Designing an antibody Fv against ribonuclease VapC

A loop glutamate, approached by both antibody chains, is the most distinctive residue of this site on ribonuclease VapC from Katanobacteria. Nearby helices mix leucines and a methionine with charged side chains.

Target sequence: MVIVDTSIIIDHLRQTSPDATLLEKLFATEGEGSIAVSTISVQELYAGKSTLDPVKEGHLTKLLSRLVLIPYSLETAQLAGRLSRDMSGYLRFADAAIAATALLKGCPVATLNVKDFEKIEGLKVYRV

Starting binder: VH: EVQLVESGGGLVQPGGSLRLSCATSGYTFDLTIIHWMRQAPGKGLEWVAGIMDFIGRPSHNQRFMDRFTISVDKSTSTAYMQMNSLRAEDTAVYYCARGSIFRGRNENKLQEVWGQGTLVTVSS VL: DIQMTQSPSSLSASVGDRVTITCRASQDISGFLNWYQQKPGKAPKLLIYYADTLASGVPSRFSGSGSGTDYTLTISSLQPEDFATYYCQQDYEFPQTFGQGTKVEIK

Numbering runs sequentially along each chain and follows no antibody scheme, and the target glutamate is E121. All structures and outcomes here are computed rather than measured, with effects on binding predicted from modelled interfaces. Each mutant is made from the running best and compared with it, beginning with the starting binder.

1. If heavy-chain H35Y+S100H goes into the binder, is the complex with the target more or less stable? Result: Far less stable, by prediction. Heavy-chain H35 and S100 each only graze target E121 in the starting binder. The mutant cannot be placed reliably on the target, so there are no new contacts to explain the loss. Larger side chains may crowd the space near the glutamate, but neither edit can be blamed alone. The starting binder remains the running best.

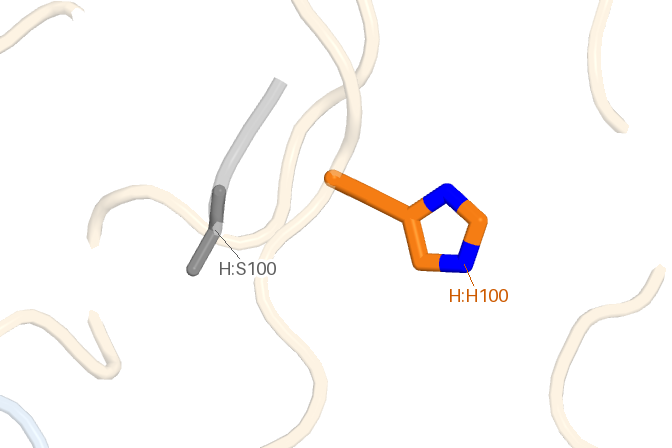
Heavy-chain S100H is laid onto the earlier design's pose, with the old side chain gray and the new one orange; target residues, blue in close-ups, are too distant to be drawn here. Throughout, dashed lines are the polar contacts of just the one model drawn; a bond that most other predictions lack is treated as absent in the text.

2. What happens to binding of the target when the binder carries heavy-chain L31F+F102L? Result: Binding is predicted to deteriorate sharply. Before the edits, heavy-chain L31 rests against target L79, R82 and L83 on a helix, while heavy-chain F102 meets target M87. The mutant's placement is too uncertain for its contacts to be read. Both positions stay hydrophobic, which suggests that size and shape matter at one or both. Neither edit is kept.

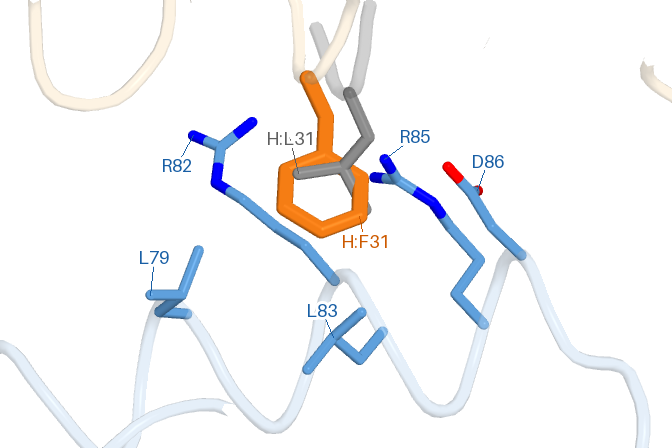
Heavy-chain L31F is shown with target L79, R82, L83, R85 and D86.

3. Is the mutant with heavy-chain I101K+F102E + light-chain Y92K predicted to be the better binder here? Result: No, it is predicted to be far worse. In the running best, heavy-chain I101 lies against target I120 and shares a backbone hydrogen bond with target E121. Heavy-chain F102 touches target M87, and light-chain Y92 leans on and hydrogen-bonds to target R127. No dependable arrangement emerges for the mutant. Putting charges where uncharged side chains pack is plausibly costly, because a charge must shed water to be buried, but the individual effects are unknown. The mutant is dropped.

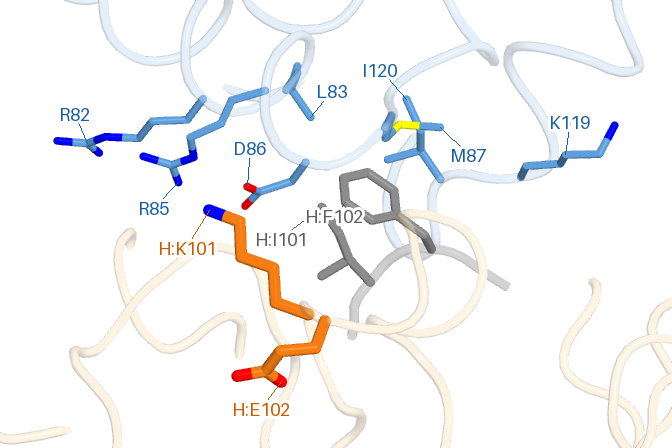
Heavy-chain I101K+F102E is laid onto the earlier design's pose beside target R82, L83, R85, D86, M87, K119 and I120.

4. Would you keep the heavy-chain H35W mutant or drop it? Result: Drop it; predicted binding suffers. Where the histidine hardly reaches target E121, the tryptophan presses against it and forms a hydrogen bond. Heavy-chain F54 also gains contact with target R82, and heavy-chain I101 with target E121. These gains do not explain the outcome. A bulky ring may fit poorly here, an inference that also agrees with the tyrosine in mutant 1.

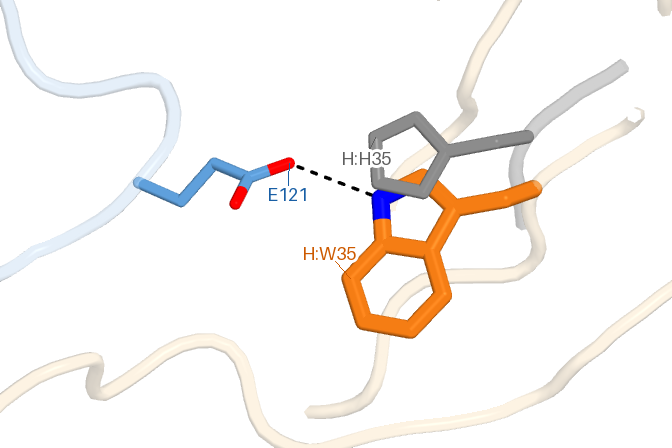
Heavy-chain H35W is shown with target E121.

5. Could heavy-chain I101L give the binder a tighter hold on the target? Result: No, the predicted hold is looser. Leucine preserves both the packing against target I120 and the backbone hydrogen bond to target E121, and now packs against E121 too. Heavy-chain F54 and I55 pick up target R82 and L79, respectively. The contacts give no reason for the decline. Isoleucine branches next to the backbone and favors an extended chain, so it may support this stretch of CDR-H3 better. It stays in the running best.

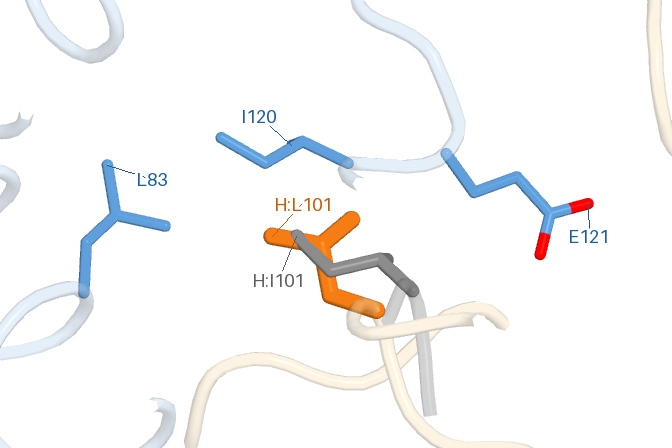
Heavy-chain I101L is shown with target L83, I120 and E121.

6. If light-chain D91Y goes into the binder, is the complex more or less stable? Result: It is predicted to be more stable. The aspartate holds a negative charge close to the negative target E121, whereas the neutral tyrosine only brushes that residue. With so little new contact, the gain probably comes from relieving repulsion. This mutant becomes the running best.

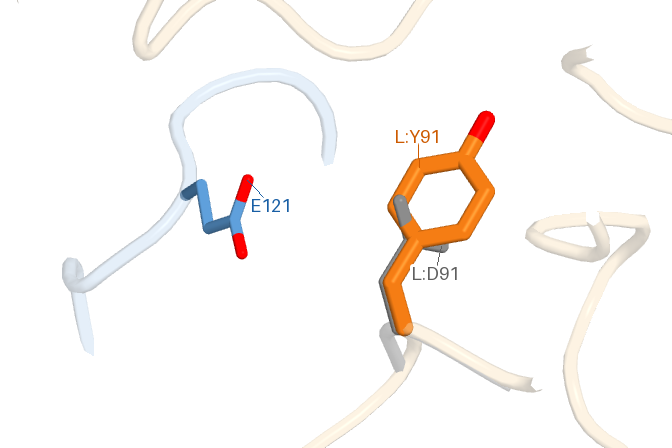
Light-chain D91Y is shown with target E121.

7. What happens to binding when the binder carries heavy-chain R57W? Result: Binding is expected to deteriorate. In the running best, the arginine hydrogen-bonds to the backbone of target L103 and L104 and lies against target G106. Tryptophan sits against target K105 and G106 without those bonds. Backbone carbonyls at the end of a helix are good partners for arginine, and added packing seems a poor substitute. The edit is not kept.

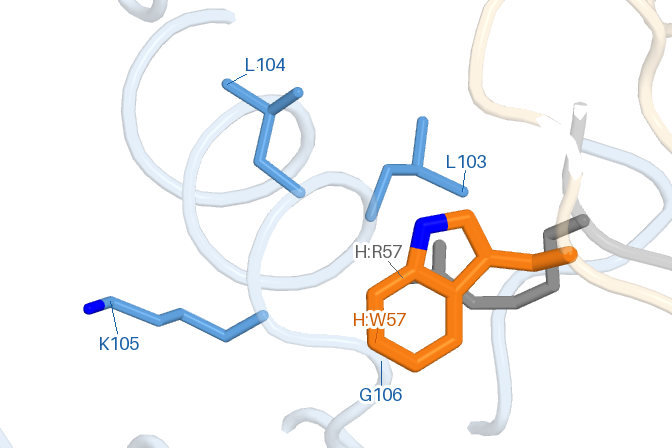
Heavy-chain R57W is shown with target L103, L104, K105 and G106.

8. Is the mutant with heavy-chain F29P + light-chain Q96H predicted to be the better binder? Result: Yes, it is predicted to be better. Heavy-chain F29 has no lasting contact with the target, but with proline there the backbone accepts a hydrogen bond from target R85. Light-chain H96 maintains the hydrogen bond that glutamine makes to target E121. The backbone of heavy-chain L31 also gains a bond to target D86. In exchange, heavy-chain D30 loses its salt bridge to target R85, heavy-chain I55 leaves target L103, and light-chain F94 leaves target G122. Proline may settle CDR-H1 against the helix, although neither edit is tested alone. Both join the running best.

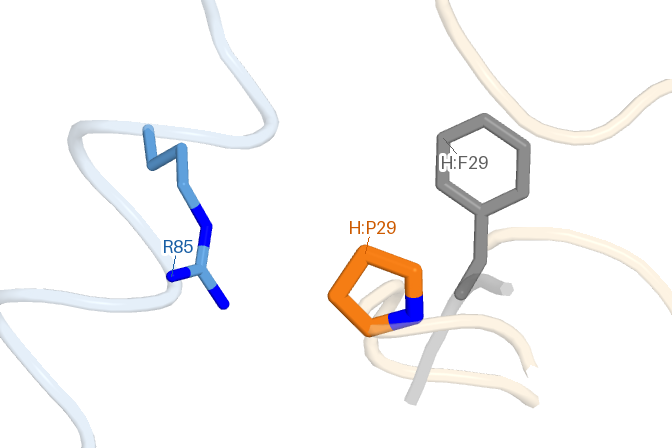
Heavy-chain F29P is shown with target R85.

9. Would you keep the heavy-chain I101R mutant or drop it? Result: Drop it; predicted binding suffers badly. Arginine retains the isoleucine's backbone hydrogen bond to target E121, reaches target R82 and L83, and forms a salt bridge with target D86. However, its positive charge sits near that of R82. Among other shifts, heavy-chain L31 loses its contact with target L79 and its backbone bond to target D86, and light-chain F94 loses target E121. Repulsion and displaced neighbors probably outweigh the salt bridge. Since leucine also fares worse here, shape appears to matter as well as charge.

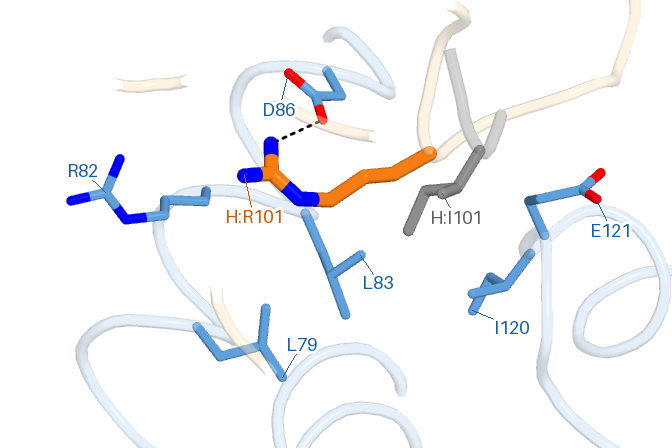
Heavy-chain I101R is shown with target L79, R82, L83, D86, I120 and E121.

10. Could heavy-chain L31D give the binder a tighter hold? Result: No, the modelled hold is looser. Leucine covers target L79, R82 and L83, and its backbone bonds to target D86. Aspartate touches target R82 and D86 and forms salt bridges with target R82 and R85, but it gives up the leucine contacts and the backbone bond. It also brings a like charge near D86. This helix face seems to prefer a hydrophobic partner despite its arginines, and the running best keeps heavy-chain L31.

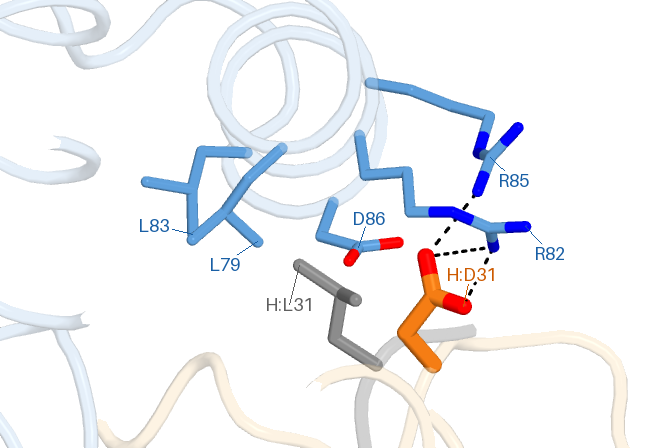
Heavy-chain L31D is shown with target L79, R82, L83, R85 and D86.

11. If heavy-chain R57F + light-chain F32Y goes into the binder, is the complex more or less stable? Result: Less stable, as computed. Heavy-chain F57 rests on target L104 and G106 but cannot supply the arginine's hydrogen bonds to the backbone of target L103 and L104. Light-chain Y32 keeps the phenylalanine's contact with target E118 and loses target K119. Elsewhere, heavy-chain I55 regains target L103, and light-chain Y92 engages target E118. The missing backbone bonds echo mutant 7, though either edit could contribute. Both are discarded.

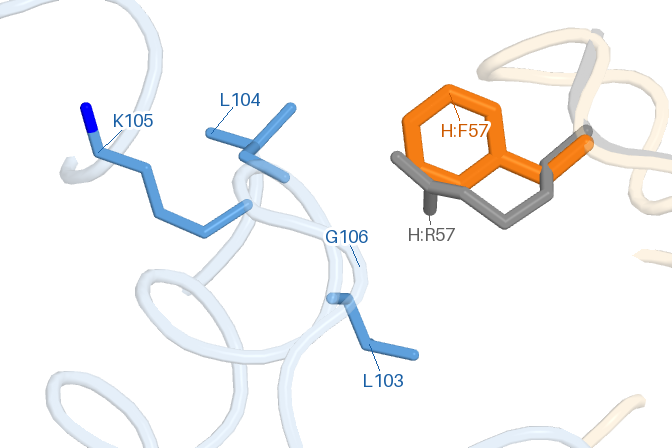
Heavy-chain R57F is shown with target L103, L104, K105 and G106.

12. What happens to binding when the binder carries light-chain S30F+F32P+Y91F? Result: Predicted binding deteriorates greatly. Light-chain position 30 goes from skimming target E118 to lying against target R127, and light-chain position 91 remains only just in touch with target E121. Light-chain P32 has no steady contact, whereas the phenylalanine covers target E118 and K119. Losing that ring is a plausible cause, but the edits are not separated. The running best is unchanged.

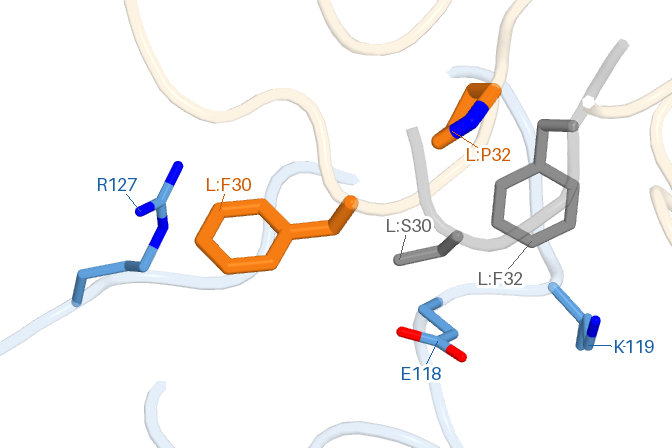
Light-chain S30F+F32P is shown with target E118, K119 and R127.

13. Is the heavy-chain M52W+R57L mutant predicted to be the better binder? Result: No, it is predicted to be much worse. Heavy-chain W52 retains the methionine's contact with target L103, adds target G122 and hydrogen-bonds to the backbone of target E121. Heavy-chain L57 scarcely reaches target L103 and G106, and the arginine's backbone bonds vanish. Target D86 gains a salt bridge with heavy-chain K109 but loses its backbone bond to heavy-chain N106. Removing the arginine probably hurts again, while the tryptophan's share is unknown. Neither edit is carried forward.

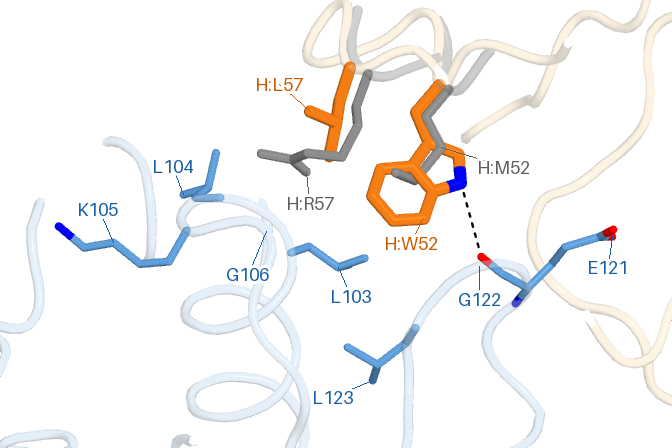
Heavy-chain M52W+R57L is shown with target L103, L104, K105, G106, E121, G122 and L123.

14. Would you keep the mutant with heavy-chain M52L+R103K + light-chain G31E or drop it? Result: Keep it; predicted binding improves. Heavy-chain position 52 shifts its contact from target L103 to G122, while heavy-chain I55 takes up L103. Heavy-chain K103 preserves the arginine's hydrogen bonds to the backbone of target E118 and K119 and its packing against target K119 and E121, and it adds target I120. Heavy-chain I101 gains packing against target E121. Light-chain position 31 has no persistent contact before or after. A closer fit around the glutamate's loop is a reasonable inference, but no single edit can take the credit. All three enter the running best.

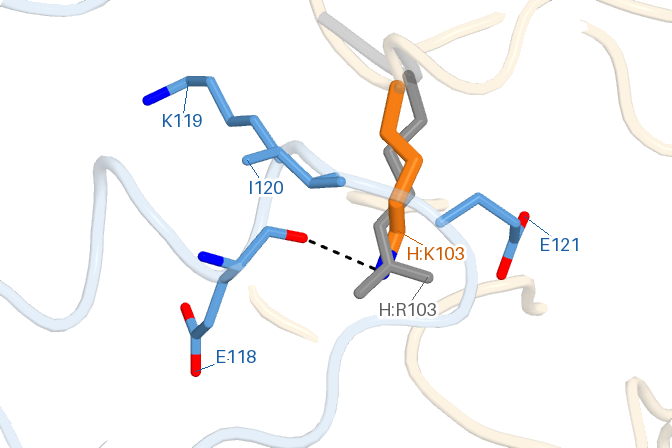
Heavy-chain R103K is shown with target E118, K119, I120 and E121.

15. Could heavy-chain G104K + light-chain F94K give the binder a tighter hold? Result: No, a looser hold is predicted. Heavy-chain K104 lies against target K119, which the glycine only grazes. Light-chain K94 forms a salt bridge with target E121 in place of the ring's packing against target E121 and G122. The salt bridge may not repay the lost packing, or CDR-H3 may need the glycine's flexibility. Both edits are dropped.

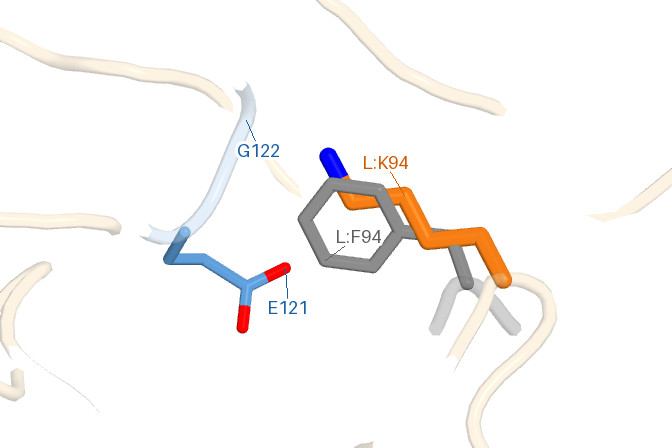
Light-chain F94K is shown with target E121 and G122.

The overall best is mutant 14, which carries heavy-chain F29P+M52L+R103K and light-chain G31E+D91Y+Q96H. It is predicted to bind far better than the starting binder, and its interface is modelled with confidence, though whether it really binds is unknown.

Final binder: VH: EVQLVESGGGLVQPGGSLRLSCATSGYTPDLTIIHWMRQAPGKGLEWVAGILDFIGRPSHNQRFMDRFTISVDKSTSTAYMQMNSLRAEDTAVYYCARGSIFKGRNENKLQEVWGQGTLVTVSS VL: DIQMTQSPSSLSASVGDRVTITCRASQDISEFLNWYQQKPGKAPKLLIYYADTLASGVPSRFSGSGSGTDYTLTISSLQPEDFATYYCQQYYEFPHTFGQGTKVEIK

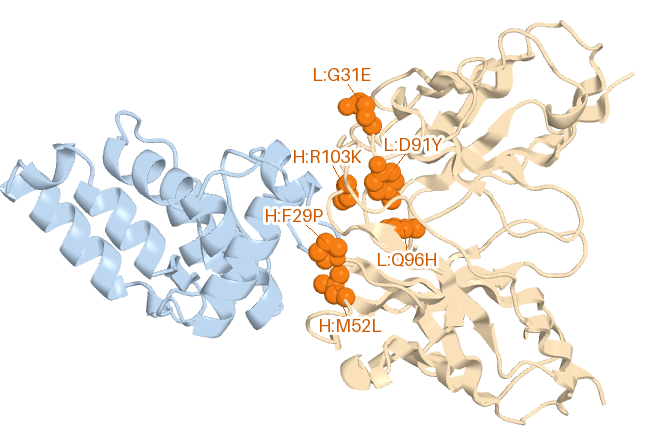
The whole final complex is shown with the target pale blue, the binder pale orange and the side chains that differ from the start as orange spheres.

What does this target want from a binder? Around target E121, the predictions favor close packing and hydrogen bonds, with no competing negative charge. That means a neutral residue such as tyrosine at light-chain 91, a hydrogen-bonding side chain at light-chain 96 and probably a ring at light-chain 94. Heavy-chain I101 and K103 pair backbone to backbone with target E121 and K119, and isoleucine is preferred over leucine or arginine at heavy-chain 101. Alongside, the best design keeps light-chain F32 over target E118 and K119, and light-chain Y92 bonded to target E118 and R127.

On the helices, the predictions favor leucine at heavy-chain 31 against target L79 and L83, and arginine at heavy-chain 57 to reach the backbone of target L103 and L104. Heavy-chain P29 and F102 add contacts with target R85 and M87, respectively. The predictions discourage larger rings at heavy-chain 35, the charged residues tried at heavy-chain 31 and 101, and hydrophobic replacements at heavy-chain 57. They also warn against judging an edit by a new salt bridge or hydrogen bond without checking what it displaces.